# Substitutions in a minibinder against an ImmA/IrrE family metallo-endopeptidase

The target is an ImmA/IrrE family metallo-endopeptidase from Bacteroidota.

Target sequence: MSFYKANIGYYNKLSETVNELLANAGVMKAPVPIKQIAAMCGANVVGYDFGGEISGVLVVEENKYTIGFNTENSRVRQRFTIAHELGHLKQHVNLNNKNEFFVDRDFIVKFRSDIKYSPKEIAQERQANAFAAAILMPKEFILHEMKDPKYKELHETNIIEELAKVFEVSVPAMTYRLSDLNIYRY

Starting binder: VAKAVARRLGKRFERALLRILAKLAAKNGGEESTRISFKDLSKEDARFLMRSWREMREALEAARRADDDD

The predicted pose of the binder on its target:
């Protein structure tokens, strides 16, 4: 029971933060304007050409925040990267540290090497991913969109593809989100 | 030309980030991090990383001005 309560406390706070950001931005439906939301949180969102190993960075300079994304990544990946870095900004920035860089490596680079991460690092990355999923694919927006009659005529894989298109996210990201929300049992 | 310089400096910044991350991992028993806190860096490494960041930013700004003039 205590494990369940500890996890529900985090997800309740996450949901509150996301709902406040969406409401403050006047966002009522997908696709979520993640660059606008990040800017409203005080981040300067800028595209950079990082080469092949970094997808994004959050640069904290005392009282300035910059979210950098790799312009060579797909638009869908860029949107997830921006949301991921915003997750770090909202959840993991320590105001006692004057300068910090959060570095998001490309997924392929992570699998190519024998990189070991601490449990704290793994947890923080999972939290940034949970934030990105929640803000890009809000549960209530998904449920509202699925009421459209076009979904009644579609097979499950085509439903996921159409949702991913509407929300401007990857099919794997939408697949995971729907499973996490208990909408599909995969 | 301006875009080519910005791309080159972006790749240099990427290498600077990865070099610093590897150096921190070596001090931490091989455990990697996705966070660089400047309190954990020597003054030389902190200046190096911040210079690489600022140079890339300035090159990108110059490239955007060149596009606007076209």
């Amino acid at each position: 029971m205590s494990f369940y309560k500890a996890n529900i406390g985090y997800y309740n706070k996450l949901s509150e933060t996301v709902n406040e950001l969406l409401a403050n931005a006047g966002v009522m439906k997908a696709p979520v304007p993640i660059k606008q939301i990040a800017a409203m949180c005080g981040a300067n969102v800028v595209g950079y050409d990082f080469g092949g190993e970094i997808s994004g960075v959050l640069v904290v300079e005392e009282n300035k925040y910059t979210i950098g994304f790799n312009t060579e990544n797909s638009r869908v990946r860029q949107r997830f990267t921006i949301a991921h870095e915003l997750g770090h900004l909202k959840q993991h920035v320590n105001l006692n540290n004057k300068n910090e860089f959060f570095v998001d490596r490309d997924f392929i680079v992570k699998f190519r090497s024998d990189i070991k991460y601490s449990p704290k690092e793994i947890a923080q990355e999972r939290q940034a991913n949970a934030f990105a999923a929640a803000i890009l694919m809000p549960k209530e927006f998904i449920l509202h969109e699925m009421k459209d009659p076009k979904y009644k005529e579609l097979h499950e894989t085509n439903i996921i593809e159409e949702l991913a298109k509407v929300f401007e996210v990857s099919v794997p990201a939408m697949t995971y989100r729907l499973s996490d929300l208990n909408i599909y049992r995969y | 030309v301006a875009k080519a310089v910005a791309r080159r400096l972006g790749k240099r910044f990427e290498r600077a980030l990865l070099r610093i991350l590897a150096k921190l991992a070596a001090k931490n028993g091989g455990e990697e991090s996705t966070r660089i806190s400047f309190k954990d860096l020597s003054k030389e490494d902190a200046r190096f990383l911040m210079r690489s960041w600022r140079e890339m930013r300035e090159a990108l700004e110059a490239a955007r001005r060149a596009d606007d003039d076209d």

Every structure and outcome here is computed by a model, not measured in an experiment.

## Design 1: E31Y

E31Y, in a binder loop, is predicted to boost binding over the starting design. The glutamate rests against target S118, whereas tyrosine also reaches K116 and Y117. Its broad ring probably helps by covering more of this target loop. This design becomes the running best.

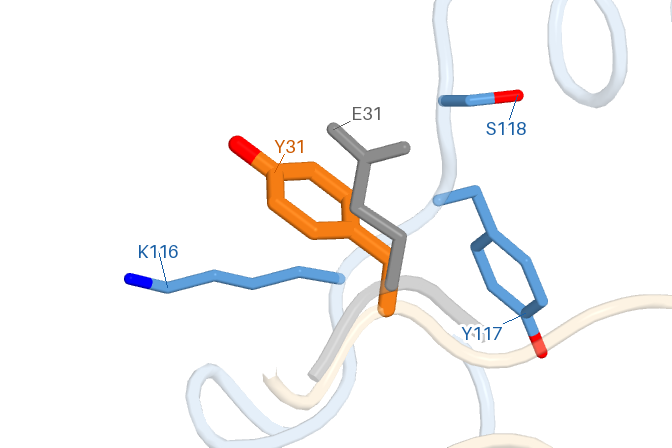
E31Y beside target K116, Y117 and S118, with the old side chain gray, the new one orange and target residues blue. Only one of the repeated predictions is pictured each time, with dashes for its possible hydrogen bonds; a bond that most other predictions lack is treated as absent in the text.

## Design 2: R35E and L49M

With R35E in the binder's strand and L49M in its second helix, predicted affinity decreases sharply. In the running best, binder R35 forms a salt bridge with target E100 and lies against F102, while binder L49 meets target F101. The model cannot place the variant confidently. Repulsion from target E100 is a plausible cause, though L49M may contribute. Neither substitution is kept.

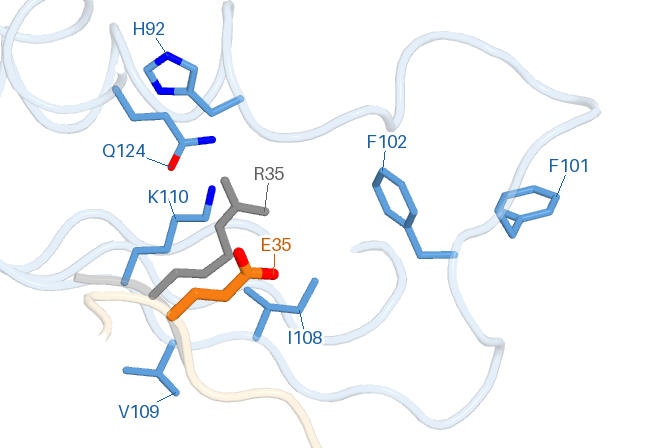
R35E with nearby target residues, including H92, F102 and Q124.

## Design 3: S33P and K39E

The loop substitutions S33P and K39E leave predicted affinity essentially unchanged. Proline gives up serine's hydrogen bond to target E121, while binder position 39 trades contact with target N97 for a salt bridge to K98. The loss and gain may cancel, or both may matter little. The running best still carries only E31Y.

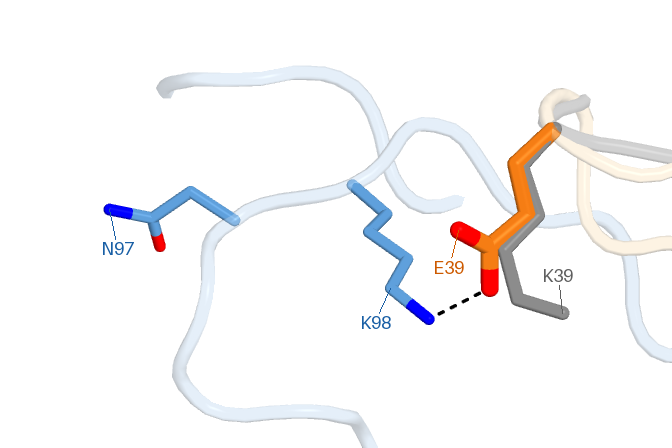
K39E beside target N97 and K98.

## Design 4: K11P and E32D

Combining K11P in the first helix with E32D in the loop is expected to reduce affinity. Aspartate preserves glutamate's salt bridge to target R105 and its backbone hydrogen bond with K116. Proline touches target G51, but binder R7 and E14 lose their packing against target D49 and F50, respectively. Proline cannot donate a helical hydrogen bond, so a disturbed helix is a reasonable suspect, although neither substitution is tested alone. Both are dropped.

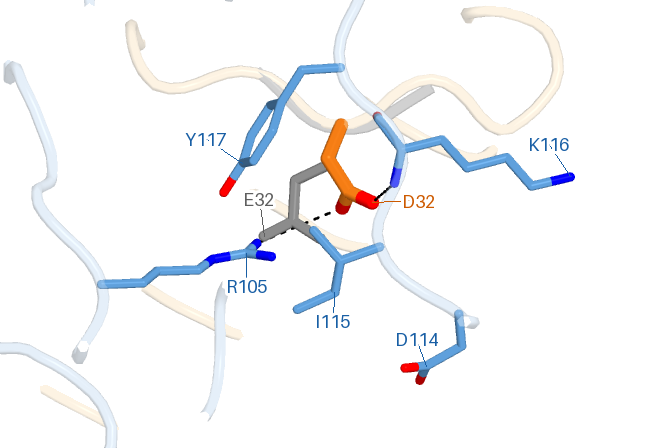
E32D with target R105 and the stretch from D114 to Y117.

## Design 5: E14W and E32S

A binder carrying E14W in the first helix and E32S in the loop is much less likely to bind, by the model. Binder E14 hydrogen-bonds to the target backbone from G51 through I54. Tryptophan lies against target F50 and I54 but makes none of those bonds, and serine forfeits the salt bridge to target R105. Either loss could explain the decline, and the running best stands.

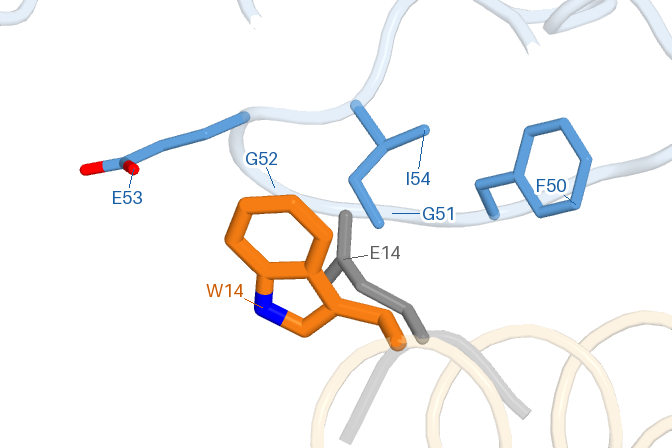
E14W next to target residues F50 through I54.

## Design 6: E14P and M56L

E14P, together with M56L in the second helix, is predicted to diminish binding greatly. No reliable bound arrangement emerges, so the new contacts are unknown. Proline lacks the carboxylate that engages the target backbone and may also bend the helix. Leucine might alter the packing of binder M56 against target Y48 as well. The pair is discarded.

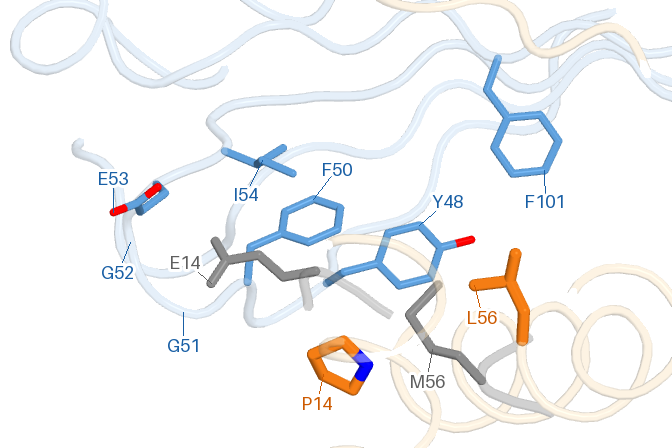
E14P and M56L laid onto the earlier design's pose, with target Y48, F50 through I54, and F101.

## Design 7: E14L and M56E

Predicted affinity decreases steeply with E14L and M56E, and the binder's placement is again uncertain. Leucine suits a helix, but its side chain cannot accept hydrogen bonds from the target loop. M56E also puts a charge where methionine meets the ring of target Y48. Either could be costly, and neither is carried forward.

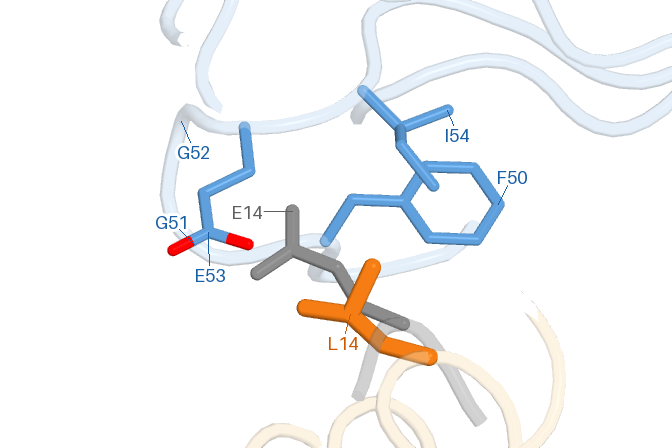
E14L alongside target residues F50 through I54.

## Design 8: G10W and S33H

G10W in the first helix and S33H in the loop are expected to reduce affinity markedly. Glycine only grazes the target, whereas tryptophan presses against target D49. Meanwhile, binder R7 loses its packing there, and binder E14 loses its hydrogen bond to target G52, suggesting that the added bulk displaces its neighbors. Histidine also drops serine's bond to target E121, so the cause may be shared. The running best is unchanged.

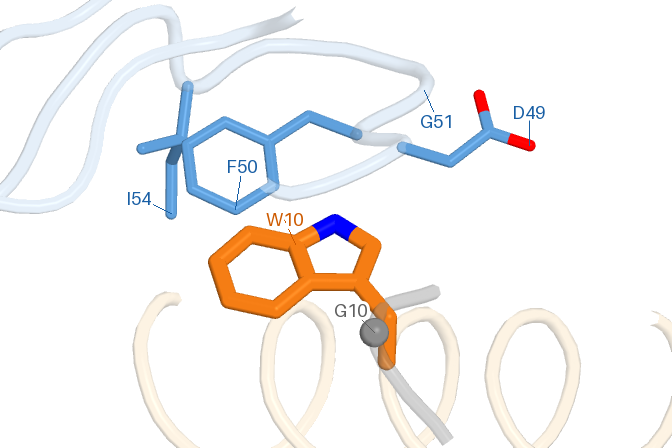
G10W near target D49, F50, G51 and I54.

## Design 9: M50Y

With M50Y in the second helix, the design is less likely to bind, by the model. Methionine fits against target E61, N99 and F101. Tyrosine hydrogen-bonds to E61 but leaves the other two, and binder W53 loses its own bond to target E61. A flexible, nonpolar chain seems to suit this spot better than a rigid ring, so methionine stays.

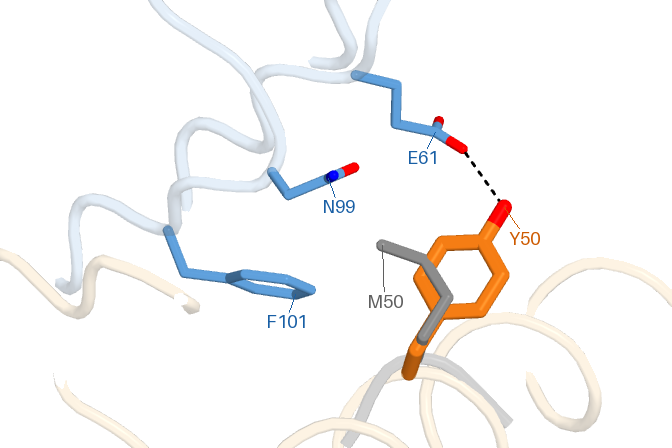
M50Y with target E61, N99 and F101.

## Design 10: E14Y

E14Y alone is predicted to diminish binding severely. Tyrosine still touches target G52, E53 and I54, but the hydrogen bonds to their backbone vanish, and binder L17 and L18 lose packing too. This design isolates position 14. Every replacement tried there removes the carboxylate, which suggests that its grip on backbone NH groups matters more than added hydrophobic surface. Glutamate is retained.

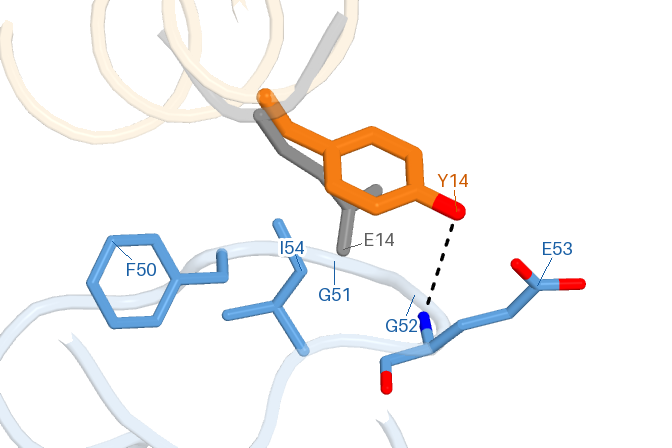
E14Y beside target residues F50 through I54.

## Design 11: L18F and S37P

When L18F in the first helix joins S37P in the strand, predicted affinity decreases greatly. Phenylalanine keeps leucine's contacts with target E53 and I54 and adds R105, but binder L17 comes away from target F101. Proline loses serine's hydrogen bond to target E100 and may distort the strand. These effects cannot be separated, and both substitutions are left behind.

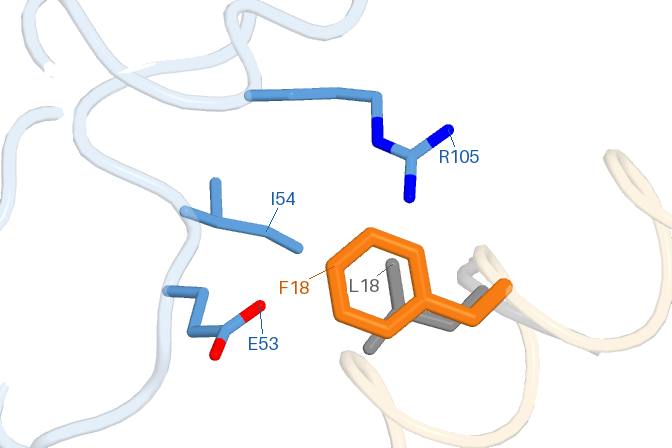
L18F near target E53, I54 and R105.

## Design 12: I36Y

The strand substitution I36Y makes the design far less likely to bind, by the model. Binder I36 pairs its backbone with that of target F101, and its branched side chain favors a strand conformation. Tyrosine may be too large to allow this pairing, but the variant has no dependable modelled position to confirm that. Isoleucine remains.

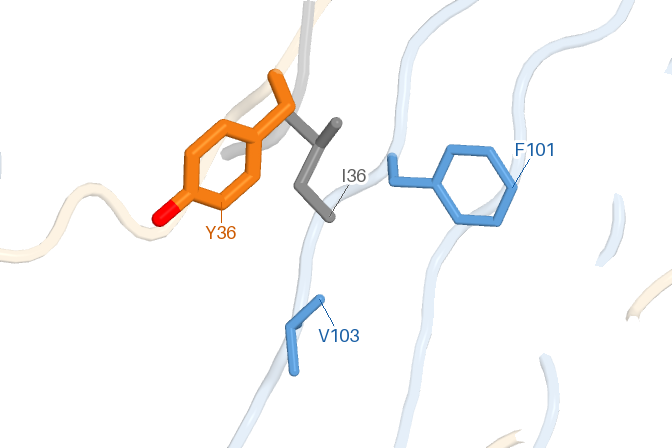
I36Y with target F101 and V103.

## Design 13: F13L

F13L, in the first helix, is expected to reduce affinity substantially. Phenylalanine spans the rings of target F50 and F101, while leucine makes no consistent contact with the target. Being hydrophobic is apparently not enough here without the ring's reach and shape. The running best keeps phenylalanine.

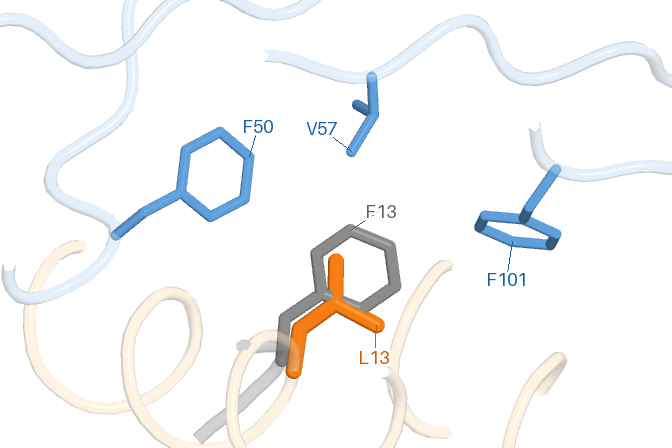
F13L among target F50, V57 and F101.

## Design 14: K11R and F38V

K11R in the first helix and F38V just after the strand are expected to enhance affinity. Lysine merely brushes the target, but arginine forms a salt bridge with target D49. Valine preserves phenylalanine's backbone bond to target N99 and its packing against N99 and F101. The salt bridge is a plausible source of the gain, though valine may also fit better. Both substitutions join E31Y in the running best.

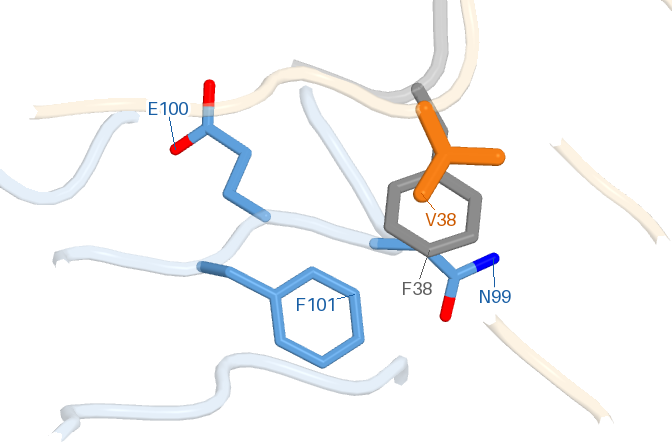
F38V beside target N99, E100 and F101.

## Design 15: S33P and L60Q

With S33P in the loop and L60Q in the second helix, predicted affinity increases. Proline again loses the hydrogen bond to target E121, and glutamine keeps contact with target Y48 while leaving V46. Elsewhere, binder R35 and M56 gain packing against target E100 and F50, respectively, and binder T34 loses a hydrogen bond to target E125. These mixed contacts do not clearly explain the gain. Proline may stiffen the loop, but it is never tested alone, and Design 3 shows no net benefit. Both substitutions are kept.

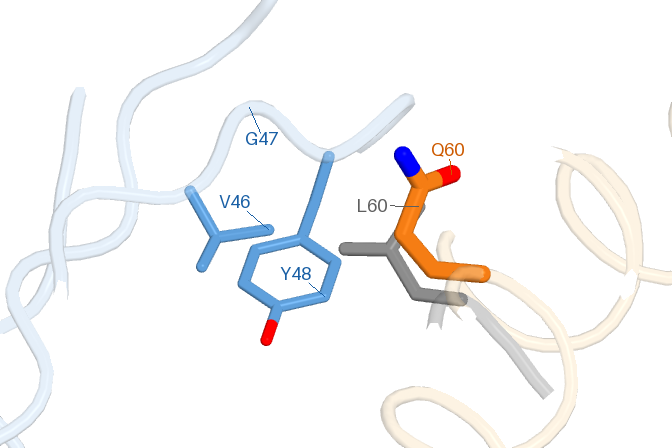
L60Q next to target V46, G47 and Y48.

## The final design: K11R, E31Y, S33P, F38V and L60Q

Design 15 is the overall best. Its interface is modelled with confidence, and its predicted affinity is far above that of the starting binder.

Final binder: VAKAVARRLGRRFERALLRILAKLAAKNGGYEPTRISVKDLSKEDARFLMRSWREMREAQEAARRADDDD

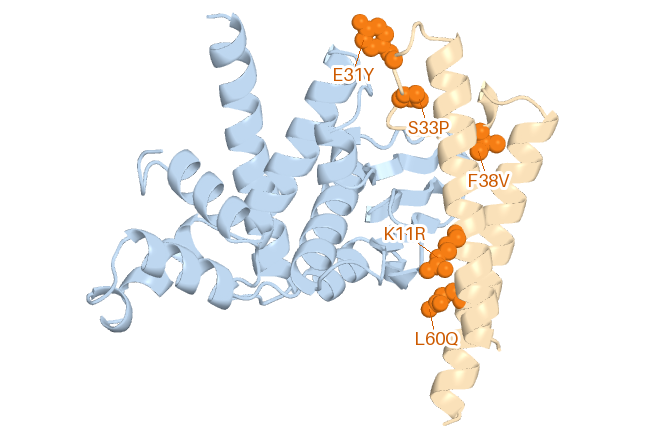
The final complex, with the target pale blue, the binder pale orange and side chains that differ from the start as orange spheres.

## What this target wants from a binder

The predictions favor glutamate at binder position 14, hydrogen-bonded to the backbone of the target's G51–I54 loop, and phenylalanine at 13, spanning target F50 and F101. They also favor a short strand that keeps I36, with binder T34, I36 and V38 pairing along the target backbone at V103, F101 and N99. Methionine is preferred to tyrosine at binder position 50. Binder L17 and W53 also cover target F101, though neither is varied.

Around this core, the favored designs place tyrosine at binder position 31 against target K116–S118. They also match charges, with binder R11 near target D49, binder E32 near target R105 and binder R35 near target E100. That evidence comes from paired substitutions, and of these salt bridges only the one to R105 persists in the final model.

The predictions disfavor removing the carboxylate at binder position 14, shrinking 13 to leucine or enlarging 36 to tyrosine. Less directly, they argue against bulk at 10, a negative charge at 35 and proline within the first helix or the strand, although the loop accepts proline at 33.